# Design review: a nanobody against UPF0147 protein JW754_03795

Target, UPF0147 protein JW754_03795: MTDKVKEAIELLEGILNDRGVPRNIKSSIEESMSTLNDPEESENVKLSTVISILDDASNDPNISLYARTKMWDVVSKLEELNR

Starting nanobody (numbered sequentially, without an antibody scheme): QVKLQQSGGGLVQPGGSLRLSCAASESIFNVLAMGWYRQAPGNQRELVATIASSGEILYADSVKGRFTISRDNAKNTVYLQMNNLEPGDTAVYYCNLIRRTEGGRVVKYWGQGTQVTVSS

Folding the sequences together gives this model.
Amino acid sequence: MTDKVKEAIELLEGILNDRGVPRNIKSSIEESMSTLNDPEESENVKLSTVISILDDASNDPNISLYARTKMWDVVSKLEELNR
Amino acid sequence: QVKLQQSGGGLVQPGGSLRLSCAASESIFNVLAMGWYRQAPGNQRELVATIASSGEILYADSVKGRFTISRDNAKNTVYLQMNNLEPGDTAVYYCNLIRRTEGGRVVKYWGQGTQVTVSS
Repeated sequence: MTDKVKEAIELLEGILNDRGVPRNIKSSIEESMSTLNDPEESENVKLSTVISILDDASNDPNISLYARTKMWDVVSKLEELNR
Repeated sequence: QVKLQQSGGGLVQPGGSLRLSCAASESIFNVLAMGWYRQAPGNQRELVATIASSGEILYADSVKGRFTISRDNAKNTVYLQMNNLEPGDTAVYYCNLIRRTEGGRVVKYWGQGTQVTVSS
């Protein structure tokens, strides 16, 4: 597991532990964890897959601004890692 | 590169008011939100207020009713009116801008920070 993938897991765990984030978003994040832990996937694919899942979730108009802001923060950090 | 220039802040007595402002250095496309965070010594940076491009506003519970976030209709300047200030509001205040690049990436920018001190 690379340092970048470890940091991504820590960021996602921060969302999973946040009571202000809805369950359906947390379910999507839990599914992305299998990608991060897949030893056959490249680092760039792992990070871009997680970014895509979070970005799609952040576009949901039914989630609170709090949850969207949380996800935007994580997406932006993941984008920095994936450069 | 976008720069966020903050102004305002300073020393004020309890019950007093301050107004912070934050302007982006250039026109920015696809802004998702602008907002304010604060950090007291020894604490993590915490959300104070956010205004989304839609106009939706979020306040931290600790400042609701006392602080007002607003945005210039030109869309690249955000303000924080802070009324009835308390010693617990003492912190460095950072403005924040979140945008989506043309490549679809979400990027976050921070202002330089400004000290607000509430002391008798």

All structures and binding effects described here were computed, not measured.

## 1. I57W and R105K

The binder's Ile57, in CDR2, only grazed target Leu65, while Arg105 in CDR3 lay against target Glu79. Predicted affinity was essentially unchanged, so the starting design remained the baseline. Trp57 made little more of Leu65 despite its large ring, and Lys105 kept both the positive charge and the contact with Glu79.

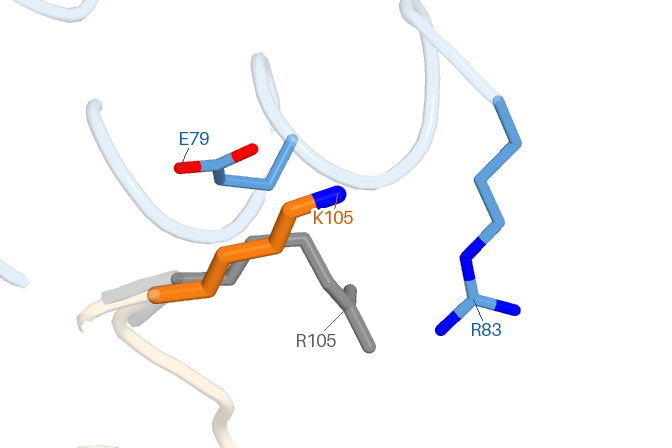
R105K near target Glu79 and Arg83, with the old side chain in gray, the new one in orange and target residues in blue. These views use one predicted model apiece and draw its polar contacts as dashes; the text follows the consensus of the predictions, so the two can differ.

## 2. E56D and R100I

Glu56 in CDR2 rested on target Leu65 and formed a salt bridge with Arg68. Arg100 in CDR3 paired with target Asp55 and hydrogen-bonded to Asn59. The calculation strongly disfavored this variant, and it was dropped. The nanobody could no longer be placed reliably on the target. Shortening one charged side chain and making another nonpolar may have broken both salt bridges, but the two effects could not be separated.

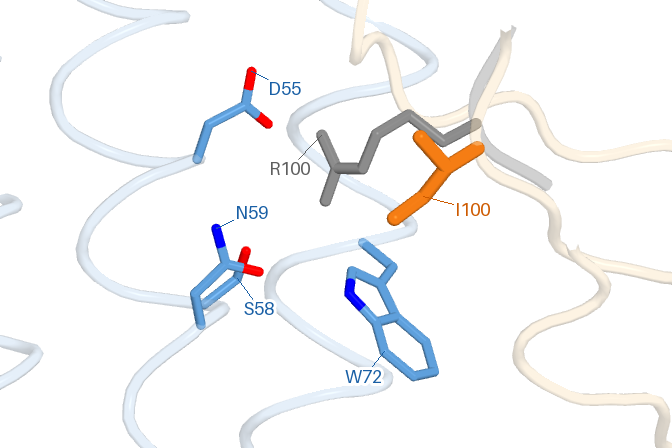
R100I beside target Asp55, Ser58, Asn59 and Trp72.

## 3. L32Y

Leu32, in CDR1, sat against the indole ring of target Trp72. Tyrosine was predicted to impair binding, and leucine stayed. No dependable model of the complex emerged, leaving the cause uncertain. One possibility is that a polar hydroxyl on a long, rigid side chain suited this hydrophobic contact poorly.

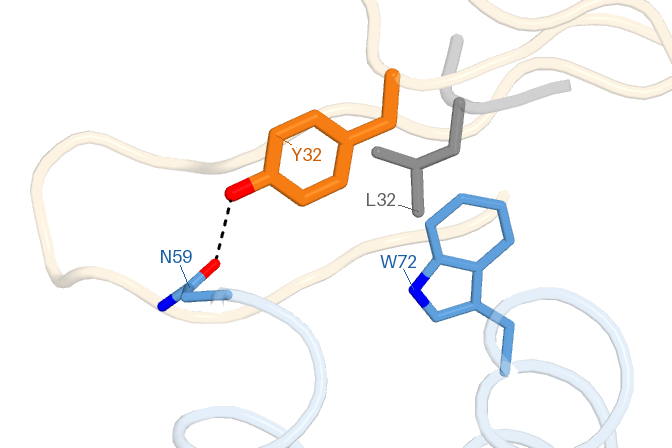
L32Y with target Asn59 and Trp72.

## 4. L32I and A33V

The CDR1 neighbors Leu32 and Ala33 both touched target Trp72. Predicted binding was neither stronger nor weaker, and the baseline stood. Ile32 and Val33 still met the ring, suggesting that it tolerated some reshaping of its nonpolar partners. Elsewhere, binder Arg100 lost its hydrogen bond to target Asn59.

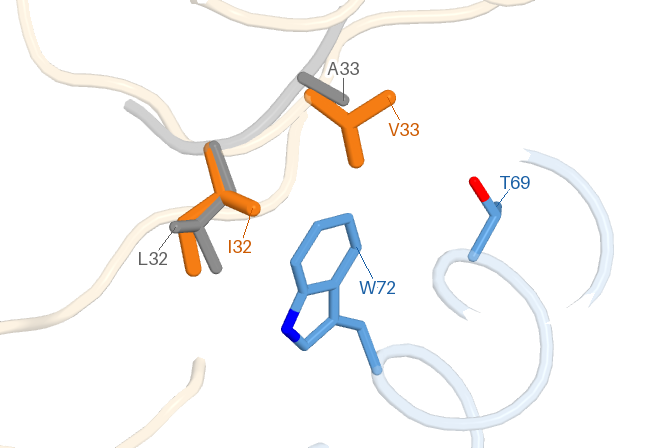
L32I and A33V near target Thr69 and Trp72.

## 5. V106I

Val106 in CDR3 contacted target Trp72 and Val75. Predicted affinity increased with isoleucine, and this variant became the baseline. Ile106 met the same residues, and its extra carbon probably covered their hydrophobic surface more fully. The gain came even though the hydrogen bond from binder Arg100 to target Asn59 disappeared.

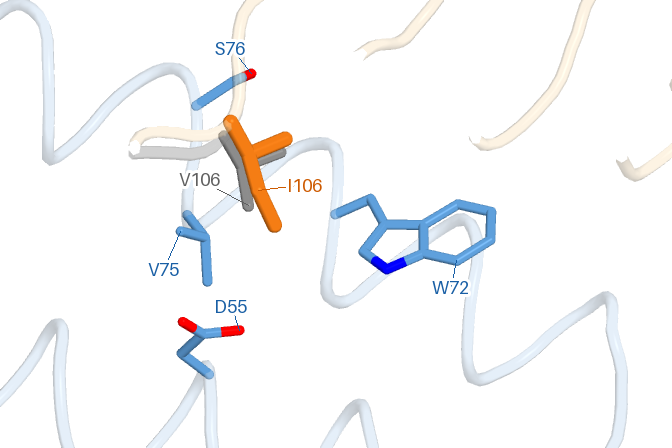
V106I among target Asp55, Trp72, Val75 and Ser76.

## 6. V107G and K108S

In CDR3, Val107 brushed target Ser76, while Lys108 leaned on that serine and formed a salt bridge with target Asp73. The calculation showed no clear preference, and the pair was not adopted. Gly107 stayed marginal, whereas Ser108 hydrogen-bonded to Asp73 and made a backbone hydrogen bond with Ser76. Framework Leu47 also reached target Tyr66. These contacts may have offset the salt bridge, or the bridge may have contributed little.

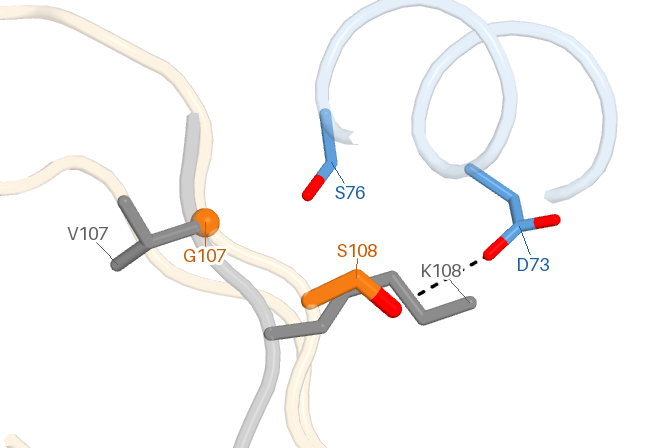
V107G and K108S next to target Asp73 and Ser76.

## 7. R105N and I106Y

Binder Arg105 lay against target Glu79, close to the like charge of target Arg83, and binder Ile106 covered target Trp72 and Val75. Predicted binding was weaker, so both edits were discarded.

Asn105 still touched Glu79. Tyr106 kept the hydrophobic partners, extended to target Asp55 and Glu79, hydrogen-bonded to Asp55 and Ser58, and made a backbone hydrogen bond with Glu79. Binder Glu56 also gained a salt bridge to target Arg68. The richer contacts did not explain the result, although new hydrogen bonds do not always repay the cost of stripping water from polar groups.

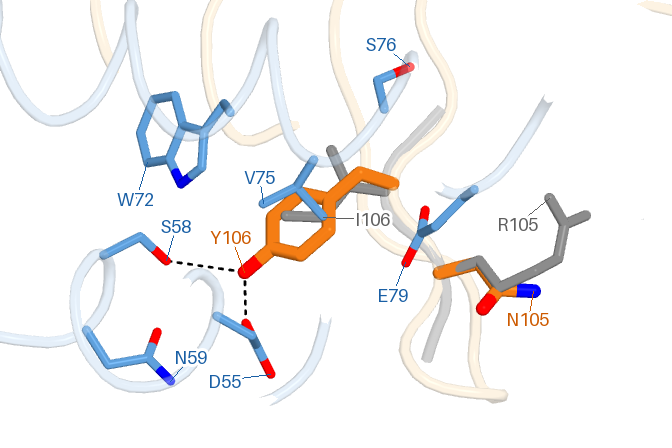
R105N and I106Y with target residues including Asp55, Ser58, Trp72, Val75 and Glu79.

## 8. G104R and V107L

Gly104 and Val107 of CDR3 made only glancing contact with target Asp55 and Ser76, respectively. Together the edits decreased predicted affinity, and the baseline was retained. Arg104 formed a salt bridge with Asp55, while Leu107 had no consistent partner. Binder Glu56 bonded to target Arg68 and the Leu65 backbone, and binder Arg100 regained its hydrogen bond to target Asn59. These additions left the decline unexplained; losing glycine's backbone freedom may have strained the loop.

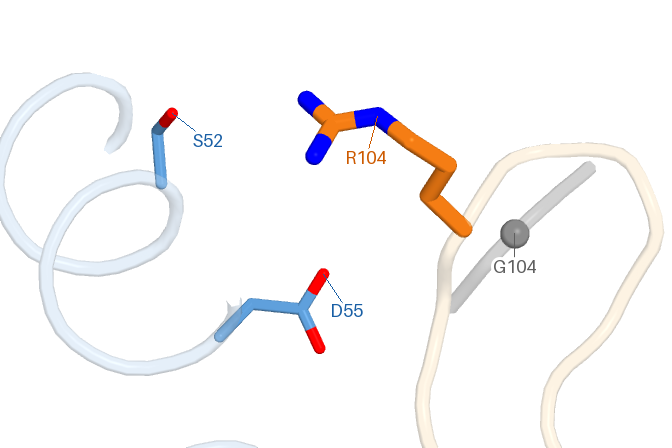
G104R near target Ser52 and Asp55.

## 9. L32A

This edit shortened binder Leu32, one of the side chains resting on target Trp72. It was disfavored by the calculation and set aside. Ala32 still reached the ring, but presumably buried less of it. Other contacts shifted too: binder Tyr37 packed against and hydrogen-bonded to target Asp73, and binder Glu56 paired with target Arg68. Meanwhile, CDR3 lost the Arg100 salt bridge to target Asp55, and its Arg105 moved away from target Glu79 and Arg83.

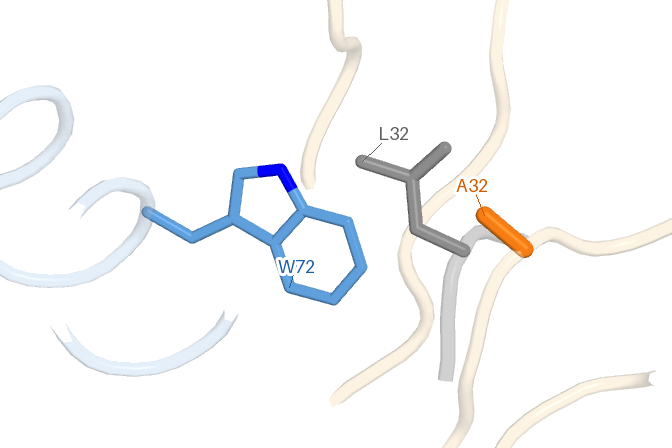
L32A beside target Trp72.

## 10. L58A

Leu58 in CDR2 lay across target Leu65 and Tyr66. Alanine was predicted to improve binding, and the edit entered the baseline. Ala58 kept both partners. In the framework, Tyr37 gained packing and a hydrogen bond with target Asp73, and Leu47 gained a backbone hydrogen bond with Tyr66. Binder Arg105 also drew away from target Arg83. Removing leucine's branched side chain may have let this face of the nanobody settle more comfortably.

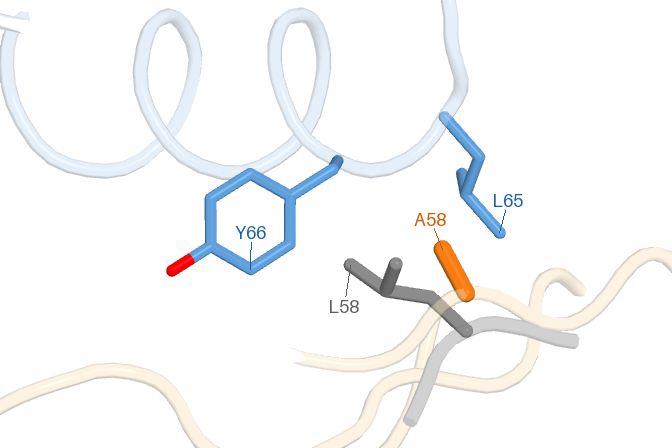
L58A with target Leu65 and Tyr66.

## 11. L32H and A52M

Leu32 in CDR1 touched target Trp72, and Ala52 in CDR2 touched target Leu65. Predicted affinity decreased sharply, and neither edit was kept. The modelled arrangement was too uncertain to assign contacts. Histidine may have been too polar for the Trp72 contact, or methionine too long for the space beside Leu65; either or both could have been responsible.

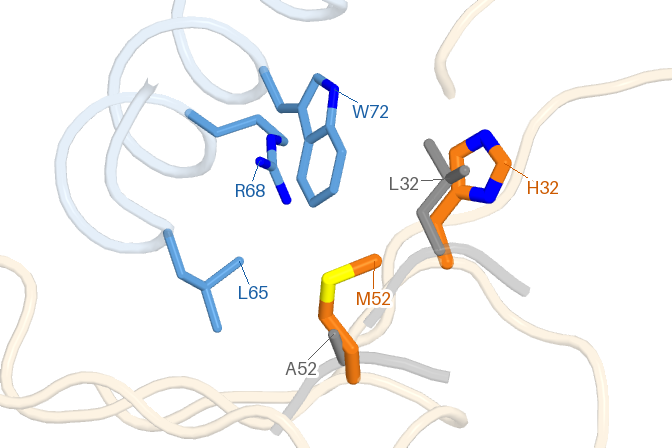
L32H and A52M near target Leu65, Arg68 and Trp72.

## 12. I106L

In this baseline, binder Ile106 contacted target Trp72, Val75 and Ser76. Its isomer left predicted binding about level, so isoleucine remained. Leu106 met the same residues, which suggested that size and hydrophobicity mattered more here than the position of the branch.

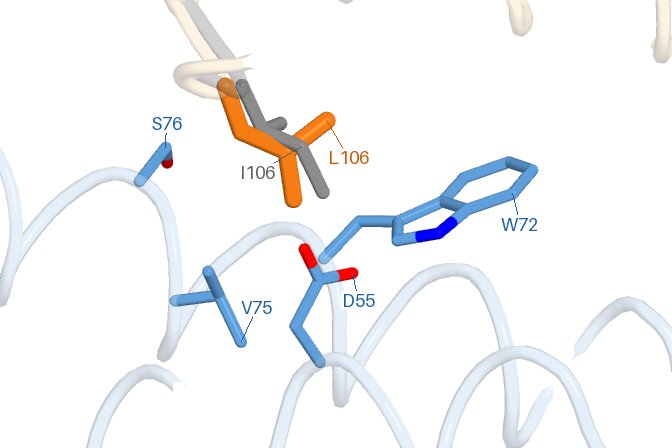
I106L among target Asp55, Trp72, Val75 and Ser76.

## 13. I106R

Arginine replaced binder Ile106 against target Trp72, Val75 and Ser76. Predicted binding was far weaker, and the variant was rejected. Arg106 preserved those contacts and added a salt bridge to target Asp55, plus backbone hydrogen bonds with Ser76 and Glu79. However, binder Arg105 approached target Arg83 again, and framework Leu47 lost its backbone bond with target Tyr66. Placing a charge on a hydrophobic patch, in an already positive loop, probably cost more than the salt bridge returned.

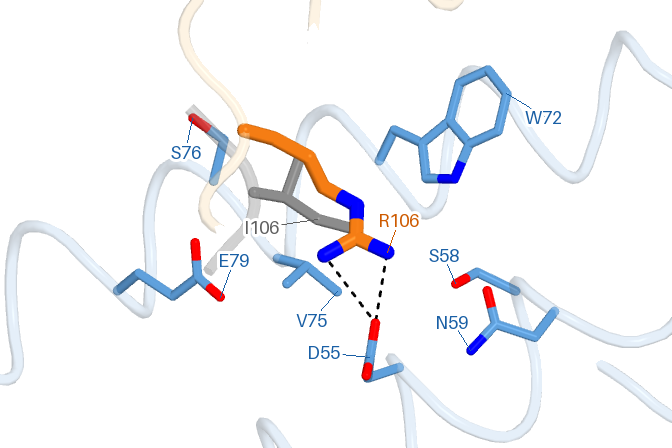
I106R with target residues including Asp55, Trp72, Val75, Ser76 and Glu79.

## 14. L32F and A58Y

Aromatic rings replaced binder Leu32, on target Trp72, and binder Ala58, on target Leu65 and Tyr66. The pair was neither favored nor disfavored by the calculation, and the baseline held. Phe32 and Tyr58 kept the same partners. Binder Glu56 gained a hydrogen bond to the Leu65 backbone, while binder Arg105 neared target Arg83. The binder lost Tyr37's packing against target Asp73, along with the hydrogen bonds from Leu47 and Thr50 to target Tyr66 and Thr69. Both rings apparently fitted, though one edit could have masked the other.

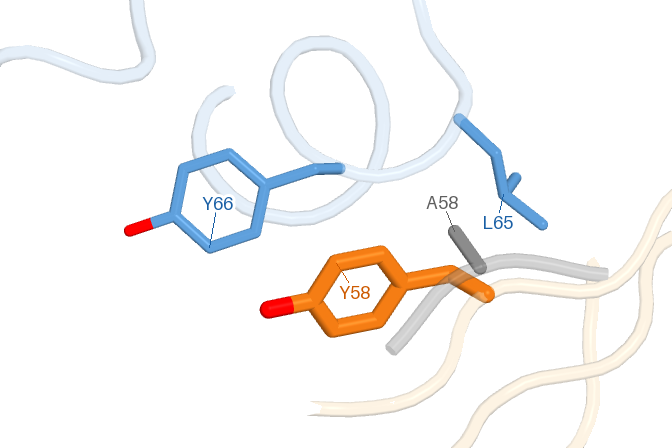
A58Y beside target Leu65 and Tyr66.

## 15. A33V and I57T

Binder Ala33 sat against target Trp72, while binder Ile57 skimmed target Leu65. The calculation favored the combination, and both edits were carried forward. Val33 stayed on Trp72, and Thr57 remained peripheral. Target Asp73 gained a contact with binder Ile98 and lost its packing and hydrogen bond with binder Tyr37. Valine may have fitted the ring more snugly, and threonine may have suited an exposed position. Neither could be credited alone, particularly as A33V had brought no gain alongside L32I.

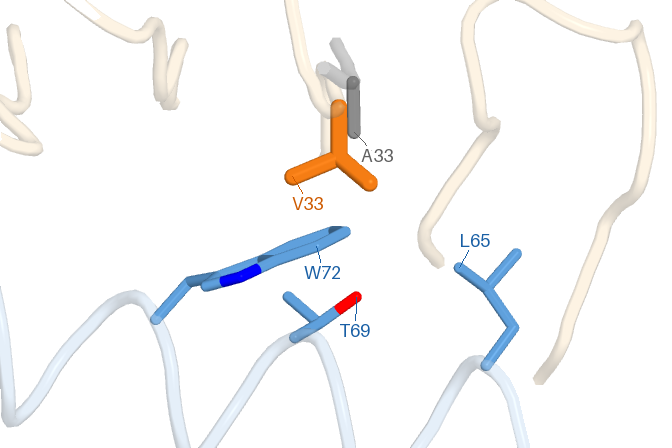
A33V near target Leu65, Thr69 and Trp72.

## 16. I28V and K108S

Ile28 in CDR1 had no persistent contact with the target, whereas Lys108 in CDR3 paired with target Asp73 and rested on Ser76. Predicted binding was stronger, making this variant the baseline. Val28 likewise found no steady partner, and Ser108 only grazed Asp73 and Ser76. The contacts did not account for the gain. As in variant 6, the lysine's salt bridge appeared dispensable, perhaps because water competes well for surface charges.

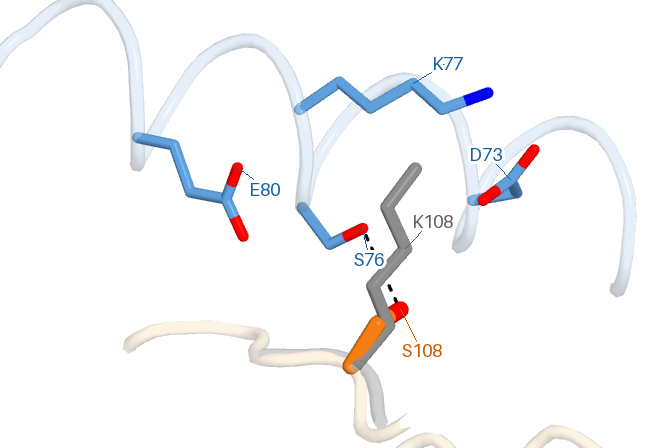
K108S with target Asp73, Ser76, Lys77 and Glu80.

## 17. T50N

Thr50 in CDR2 fitted against target Leu65 and Thr69 and hydrogen-bonded to the latter. With asparagine, predicted affinity decreased, so threonine was retained. Asn50 kept the hydrogen bond and the Leu65 contact but no longer packed against Thr69. Binder Leu47 lost its backbone bond with target Tyr66, and binder Ala60 and Ile98 lost contact with target Tyr66 and Asp73, respectively. A salt bridge from binder Glu56 to target Arg68 did not compensate. Threonine's methyl group probably supplied a close fit that the amide could not.

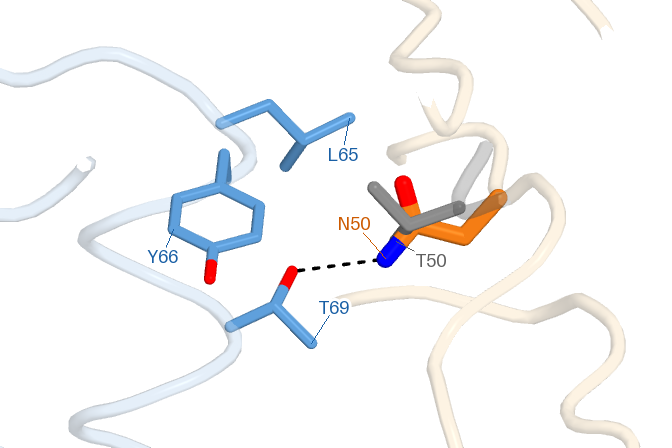
T50N beside target Leu65, Tyr66 and Thr69.

## 18. V33A and S53G

Binder Val33 touched target Trp72, and Ser53 in CDR2 had no stable partner on the target. Predicted affinity hardly moved, and the baseline was kept. Ala33 still met Trp72, while Gly53 made no lasting contact. Unless the edits offset each other, either alanine or valine could serve at position 33.

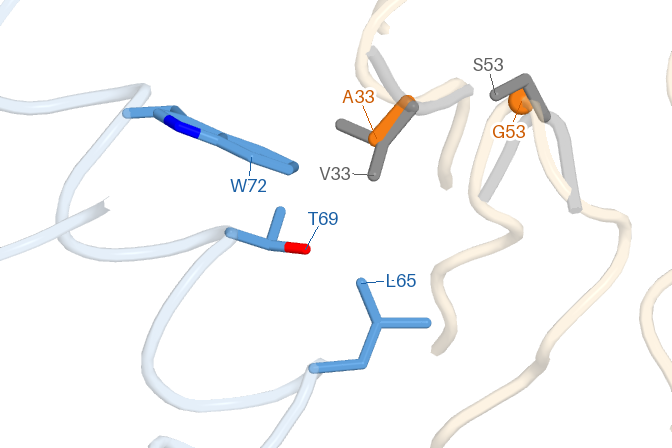
V33A and S53G near target Leu65, Thr69 and Trp72.

## The resulting design

Variant 16 was the best overall, combining I28V, A33V, I57T, L58A, V106I and K108S. Its predicted binding was far stronger than that of the starting nanobody, and its interface was modelled with confidence.

Final sequence: QVKLQQSGGGLVQPGGSLRLSCAASESVFNVLVMGWYRQAPGNQRELVATIASSGETAYADSVKGRFTISRDNAKNTVYLQMNNLEPGDTAVYYCNLIRRTEGGRIVSYWGQGTQVTVSS

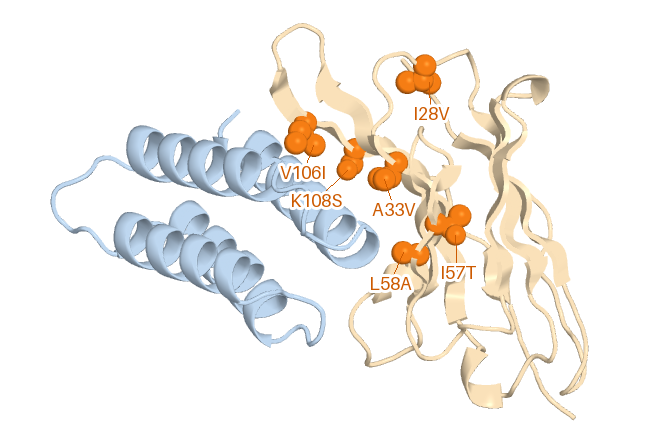
The whole final complex, with the target in pale blue, the binder in pale orange and side chains that differ from the start as orange spheres.

## What the target wants from a binder

The predictions favored nonpolar packing around target Trp72, supplied by binder Leu32, Val33, Ile98 and Ile106. Position 106, which also met target Val75 and Ser76, did best with isoleucine or leucine. Position 32 suited leucine, with isoleucine and phenylalanine tolerated in paired edits, and position 33 accepted alanine or valine.

A second patch, around target Leu65, Tyr66 and Thr69, was covered by binder Thr50, Ala52, Glu56 and Ala58, together with framework Leu47 and Ala60. The calculation preferred threonine to asparagine at 50, where it both packed and hydrogen-bonded. It preferred alanine to leucine at 58, although tyrosine was tolerated there alongside L32F.

Binder Arg100 and Arg105 formed salt bridges with target Asp55 and Glu79 in the final model. Lysine appeared acceptable at 105. Ala52, Glu56, Arg100 and Gly104 were changed only in disfavored pairs, so keeping them is prudent but individually untested. The Lys108 salt bridge to target Asp73 appeared unnecessary.

The predictions argued against alanine or tyrosine at 32 and arginine at 106, and less directly against histidine at 32 and tyrosine at 106. Extra salt bridges and hydrogen bonds repeatedly accompanied weaker predicted binding, making them a poor reason to give up a close hydrophobic fit.